The binder covers a surface of a bacterial SpoVG family protein made of several strands, a loop with adjacent prolines and part of a helix. Aromatic side chains lie there among polar and charged ones.

Target sequence: MTVKVTPNDKNNPPGKLADAELHFADGPLEGLKLIGFGIWERRTGSGRNVTFPARQYSVNGERRSFALLRPIVDAQAQDRIRDLILEAYADYERQVEARP

Starting nanobody (VHH) sequence: QLQLVETGGGLVKPGGSLRLSCVVSGFTLDDYYDAWVRQAPGKELEWVSDISGDGSSIYYADSVKGRFTISTDNAKNTLYLQMSSLKPEDTAVYYCARLALRGYIAEFYWGQGTQVTVSS

A model of the two together, with the target as the first chain:
Amino acid sequence: MTVKVTPNDKNNPPGKLADAELHFADGPLEGLKLIGFGIWERRTGSGRNVTFPARQYSVNGERRSFALLRPIVDAQAQDRIRDLILEAYADYERQVEARP
Amino acid sequence: QLQLVETGGGLVKPGGSLRLSCVVSGFTLDDYYDAWVRQAPGKELEWVSDISGDGSSIYYADSVKGRFTISTDNAKNTLYLQMSSLKPEDTAVYYCARLALRGYIAEFYWGQGTQVTVSS
Repeated sequence: MTVKVTPNDKNNPPGKLADAELHFADGPLEGLKLIGFGIWERRTGSGRNVTFPARQYSVNGERRSFALLRPIVDAQAQDRIRDLILEAYADYERQVEARP
Repeated sequence: QLQLVETGGGLVKPGGSLRLSCVVSGFTLDDYYDAWVRQAPGKELEWVSDISGDGSSIYYADSVKGRFTISTDNAKNTLYLQMSSLKPEDTAVYYCARLALRGYIAEFYWGQGTQVTVSS
């Protein structure tokens, strides 16, 4: 599985540094990609946020959003995906800085 | 339930000024941006300006930099856009928006928009 990063150079929406996709190289998902991840600058402190693709629903008149990639049991399962995406963005940043 | 309501739009001559207001009710999230977004007739949305929830980060699009000022009054839960030196190309519907980041979810909340028309 690899991460593809597409930078958001136009501040549209604000605070979004890049879009990200998961590309699957083997197993039942081989040849497929999951789109809709975002990489965001953090407004307080240091570091970055990652957002997952999500759908919006109305529940009792309230709008709710649910990630499409959810843990079955381990609540930290999403953290591993966040870390992969952030590592891919760090790699992108190093490549940009290395350009002549 | 979160609501955003814009006011202050209208007809103004080139070179004039307007102040847009957006009253936000019922929102207490820790990590968010408030923004002004505009759509001219037949054009895509343009993110004009944004401000972080604590006021520490401010952005302006190049098209409005030096002419528009974003601000907030947290005591009144109100977002402002002071527009000066208005040009015909500033004619658009102006929306206030809030981008909230909650865990791994990005949520956008939008007002209904207010019309600004800059014409002779």

Residues are numbered sequentially along each chain, not by an antibody scheme. Each step ranks a variant against the parent, the best design so far. All structures and effects on binding are computational predictions, not measurements.

## Step 1: G53F

Gly53, in the binder's CDR2, has no steady contact with the target. The substitution examined is G53F, and predicted binding holds. The new ring rests on target Thr44, but binder Tyr33 and Ser57 lose hydrogen bonds, including those to target Arg43. Gain and loss may cancel, and the parent is kept.

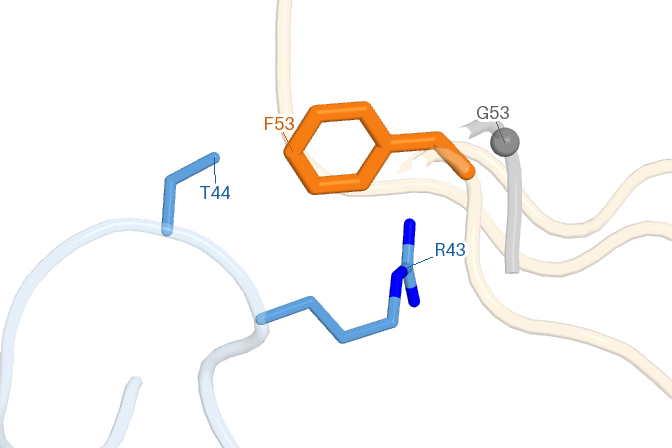
G53F beside target Arg43 and Thr44, with the old side chain gray, the new one orange and target residues blue. Here and below, any dashes link polar atoms that lie close in one sampled model; the discussion ignores those that don't recur across predictions.

## Step 2: L99D

Leu99, in the binder's CDR3, lies against target Trp40. With L99D introduced, predicted affinity falls sharply. The variant cannot be placed reliably on the target, so its contacts are unknown. Burying a carboxylate against an aromatic surface probably costs hydration that nothing repays. Leucine stays.

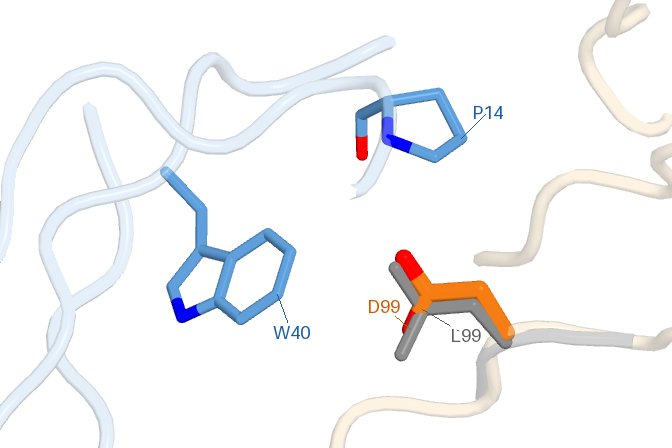
L99D laid onto the parent's pose, with target Pro14 and Trp40.

## Step 3: G53F and L101I

The binder is changed by G53F, at a site with no steady contact, and by L101I, where the CDR3 leucine touches target Trp40. What follows is a predicted enhancement of binding. Phe53 again meets target Thr44, while Ile101 reaches target Asn49 and Thr51 as well as Trp40. Since G53F alone is neutral, the likelier cause is isoleucine, whose branch near the backbone seems to suit these strands. Both substitutions are carried forward.

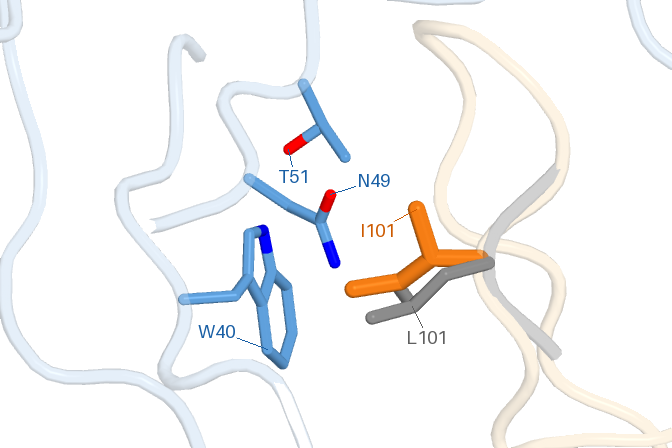
L101I with target Trp40, Asn49 and Thr51.

## Step 4: A106K and F108G

In CDR3, Ala106 sits against target Trp40 and Thr51, while Phe108 covers target Pro13 and hydrogen-bonds through its backbone to target Arg63. Consider A106K with F108G, a pair predicted to worsen binding greatly. No dependable model of the complex emerges. Lysine may crowd a small space and glycine removes a ring, but their effects cannot be separated. Neither is kept.

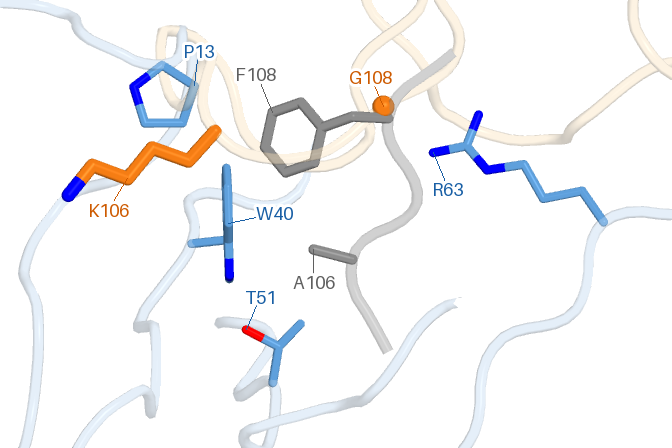
A106K and F108G laid onto the parent's pose, with target Pro13, Trp40, Thr51 and Arg63.

## Step 5: I105T and E107D

Binder Ile105 contacts target Ala54, Ser65, Phe66 and Ala67, and binder Glu107 grazes target Gln56 and Ser65. For I105T with E107D, computed binding worsens. Asp107 hydrogen-bonds to target Ser65 and touches Arg64, but Thr105 no longer reaches target Ala54, and some packing on target Pro14 and Thr51 disappears. The added polar contacts may not repay the lost packing, though neither substitution is tested alone. The parent stands.

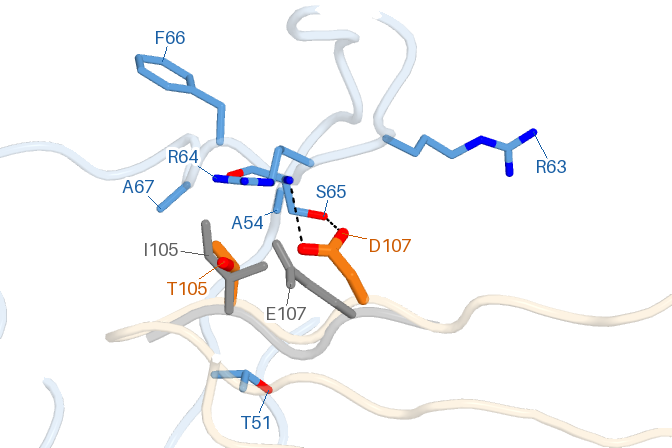
I105T and E107D with target Thr51, Ala54, Arg63, Arg64, Ser65, Phe66 and Ala67.

## Step 6: I101L and I105T

Binder Ile101 spans target Trp40, Asn49 and Thr51, and Ile105 occupies the patch around target Phe66. With I101L and I105T introduced, modelled affinity falls. Leu101 retains only target Trp40, and Thr105 only target Ser65 and Ala67. Thinner packing at either site could be responsible. Both isoleucines remain.

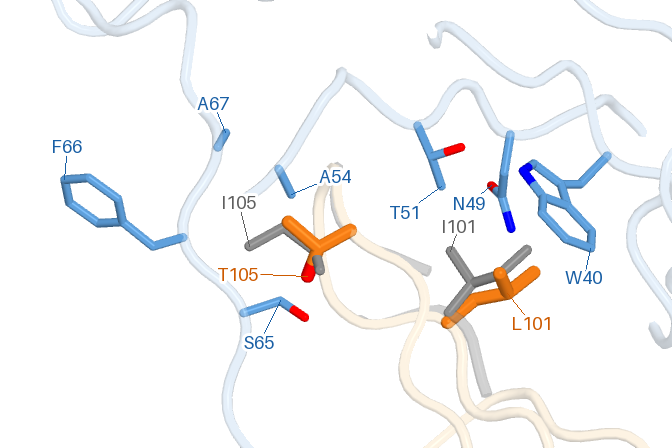
I101L and I105T with target Trp40, Asn49, Thr51, Ala54, Ser65, Phe66 and Ala67.

## Step 7: L99Y

Binder Leu99 now touches target Pro14 and Trp40. When the binder is changed by L99Y, stronger binding is predicted to follow. Tyr99 lies against target Pro13 and hydrogen-bonds to target Arg43, which also regains a salt bridge with binder Asp50. A ring tipped with an uncharged hydroxyl plausibly suits this border between nonpolar and polar surface. The variant becomes the parent.

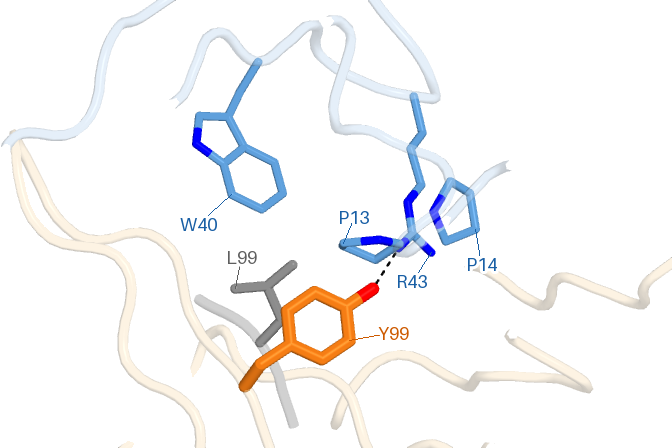
L99Y with target Pro13, Pro14, Trp40 and Arg43.

## Step 8: Y109D

Tyr109, at the end of CDR3, leans on target Arg63. Consider Y109D, which is expected to improve binding. Asp109 forms a salt bridge with the same arginine, suggesting that a complementary charge serves better here than a ring. The substitution is carried forward.

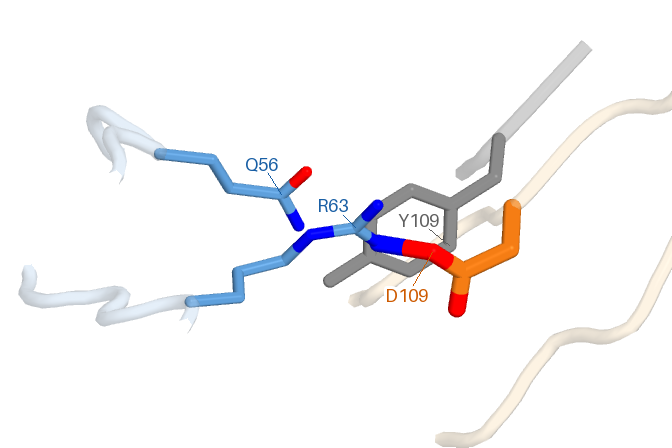
Y109D with target Gln56 and Arg63.

## Step 9: D50L

Asp50 of CDR2 forms a salt bridge with target Arg43. Here the substitution is D50L, and predicted binding improves. Leu50 settles against target Pro14, while Arg43 loses its hydrogen bond to binder Tyr99 but pairs with binder Asp31 and touches binder Phe53. The design apparently gains nonpolar packing at little cost, because another carboxylate serves the arginine. Leu50 joins the parent.

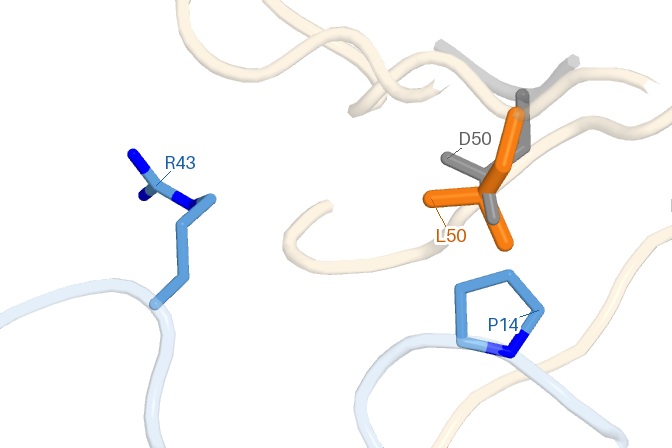
D50L with target Pro14 and Arg43.

## Step 10: Y33Q and Y104H

Tyr33 of CDR1 only brushes target Arg43. Tyr104 of CDR3 pairs backbone to backbone with target Phe52, lies against Phe52, Gln78 and Arg82, and hydrogen-bonds to Asp79 and Arg82 in the target's helix. With Y33Q and Y104H introduced, computed affinity drops steeply. The variant has no trustworthy placement. Tyr104 has more contacts to lose, but either substitution could contribute. Both are discarded.

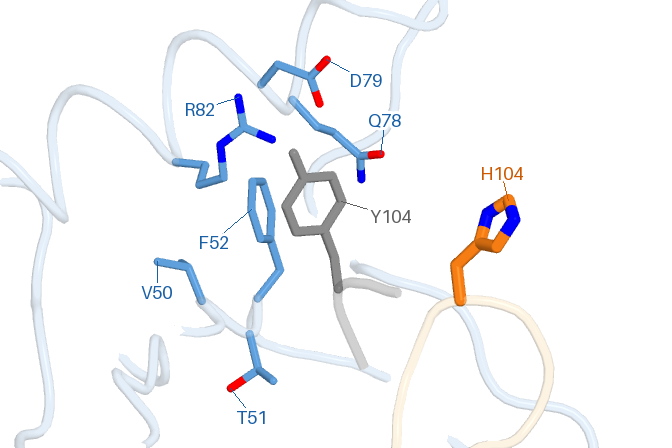
Y104H laid onto the parent's pose, with target Val50, Thr51, Phe52, Gln78, Asp79 and Arg82.

## Step 11: Y104T

The binder is changed by Y104T alone, replacing the tyrosine that links target Phe52 to the helix. The predicted consequence is impaired binding. Thr104 preserves the backbone bond and packing with Phe52 but misses target Gln78, Asp79 and Arg82, presumably because it is too short. Tyrosine is retained.

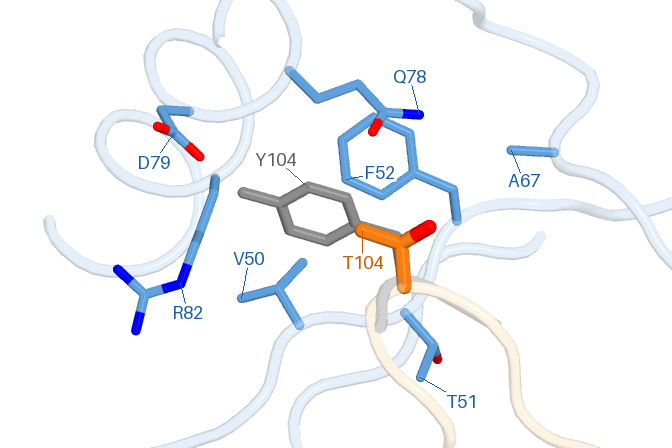
Y104T with target Val50, Thr51, Phe52, Ala67, Gln78, Asp79 and Arg82.

## Step 12: I101M

Binder Ile101 rests on target Trp40, Asn49 and Thr51. Consider I101M, which weakens modelled binding. Met101 lacks the Asn49 contact, and binder Ala106 parts from Trp40. Like leucine, methionine has no branch next to the backbone, so shape seems to matter beyond hydrophobicity. The parent is unchanged.

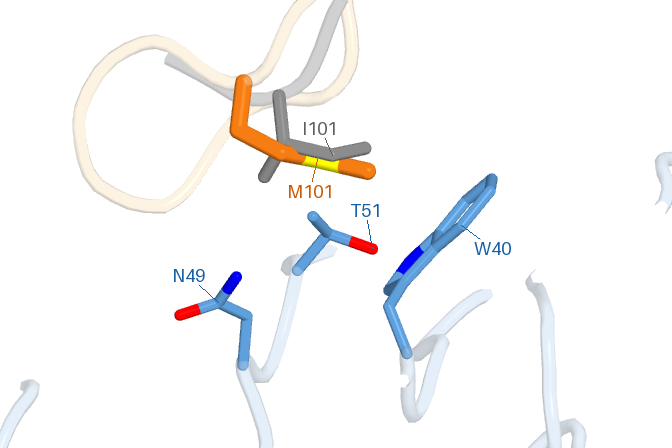
I101M with target Trp40, Asn49 and Thr51.

## Step 13: D31W

Asp31 of CDR1 makes a salt bridge with target Arg43. In the case of D31W, predicted binding becomes far worse. Trp31 lies along target Arg42 and Arg43, but the bridge is gone, as are those from binder Asp54 to target Arg43 and binder Glu44 to target Lys10. Bulk appears to be a poor replacement for charge pairing here. Aspartate stays.

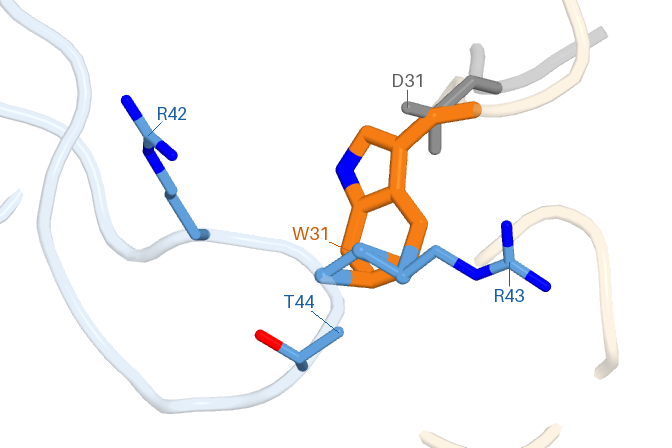
D31W with target Arg42, Arg43 and Thr44.

## Step 14: Y99H

In the current parent, Tyr99 contacts target Pro13 and Trp40 and hydrogen-bonds to the backbone of target Pro14. With Y99H introduced, expected affinity falls. His99 keeps only the Trp40 contact, probably because its smaller ring cannot also reach the proline loop. The substitution is dropped.

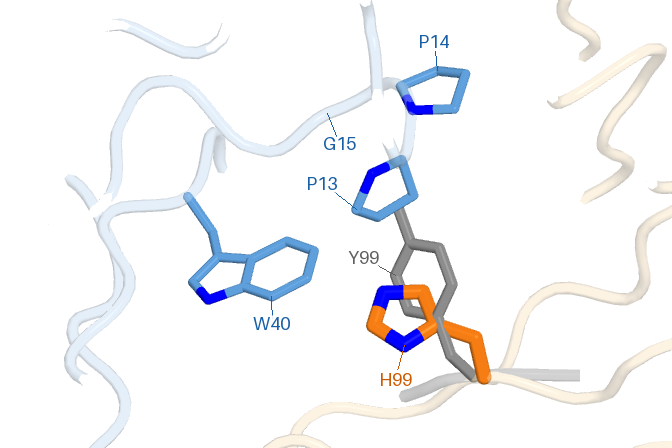
Y99H with target Pro13, Pro14, Gly15 and Trp40.

## Step 15: Y99W and D109A

Binder Tyr99 spans target Trp40 and the proline loop, and binder Asp109 pairs with target Arg63. They are changed by Y99W and D109A, and what follows is weaker predicted binding. Trp99 touches only Trp40, while Ala109 scarcely reaches Arg63. The missing loop contacts, the missing salt bridge or both may account for this. The parent is kept.

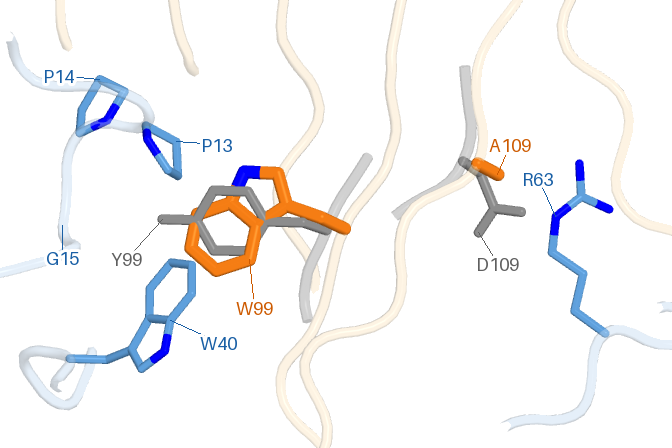
Y99W and D109A with target Pro13, Pro14, Gly15, Trp40 and Arg63.

## Step 16: Y104N and I105L

Binder Tyr104 engages target Phe52 and the helix, and its neighbor Ile105 covers target Ala54, Phe66 and Ala67. Consider Y104N with I105L, which together worsen computed binding. Asn104 holds Phe52 and hydrogen-bonds to target Gln78 but loses Asp79 and Arg82, while Leu105 exchanges target Ala54 for Ser65. Either change in fit might explain the decline, and neither substitution is kept.

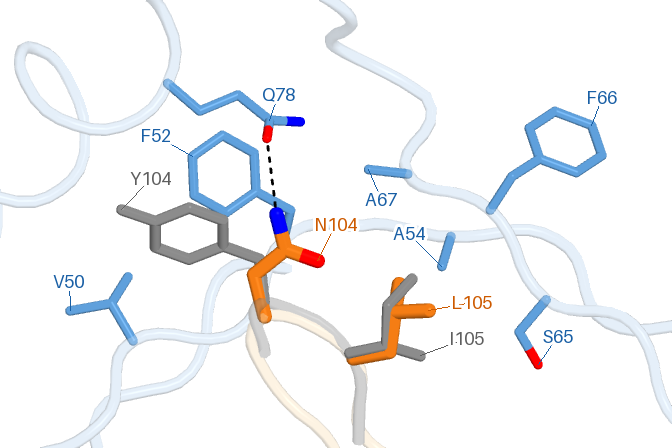
Y104N and I105L with target Val50, Phe52, Ala54, Ser65, Phe66, Ala67 and Gln78.

## What the predictions favor

The best design of the series carries G53F, L101I, L99Y, Y109D and D50L. Its interface is modelled with confidence, and its predicted binding is far better than that of the starting design.

Final sequence: QLQLVETGGGLVKPGGSLRLSCVVSGFTLDDYYDAWVRQAPGKELEWVSLISFDGSSIYYADSVKGRFTISTDNAKNTLYLQMSSLKPEDTAVYYCARYAIRGYIAEFDWGQGTQVTVSS

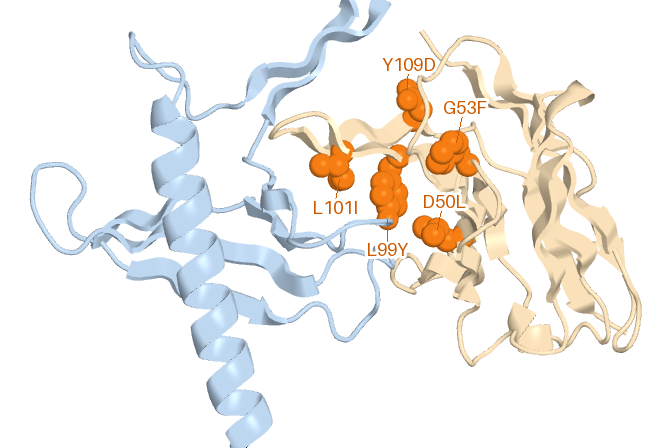
The whole final complex, with the target pale blue, the binder pale orange and side chains that differ from the start as orange spheres.

The predictions favor a binder whose CDR3 fits closely around target Trp40 and extends to the features on either side. Tyrosine is preferred at binder position 99, where it reaches the proline loop, and at 104, where it reaches the helix. Isoleucine suits 101. Binder Ile105, Ala106 and Phe108 supply further packing and seem worth preserving, although they are varied only in pairs of substitutions. Outside CDR3, leucine at 50 fits target Pro14, while phenylalanine at 53 shows no benefit alone.

Around this core, the models favor acidic side chains facing the target's arginines, notably binder Asp31 opposite Arg43 and binder Asp109 opposite Arg63. They argue against aspartate in the nonpolar surroundings of binder positions 50 and 99, smaller replacements for Tyr99 or Tyr104, methionine at 101, and exchanging the charge at 31 for bulk.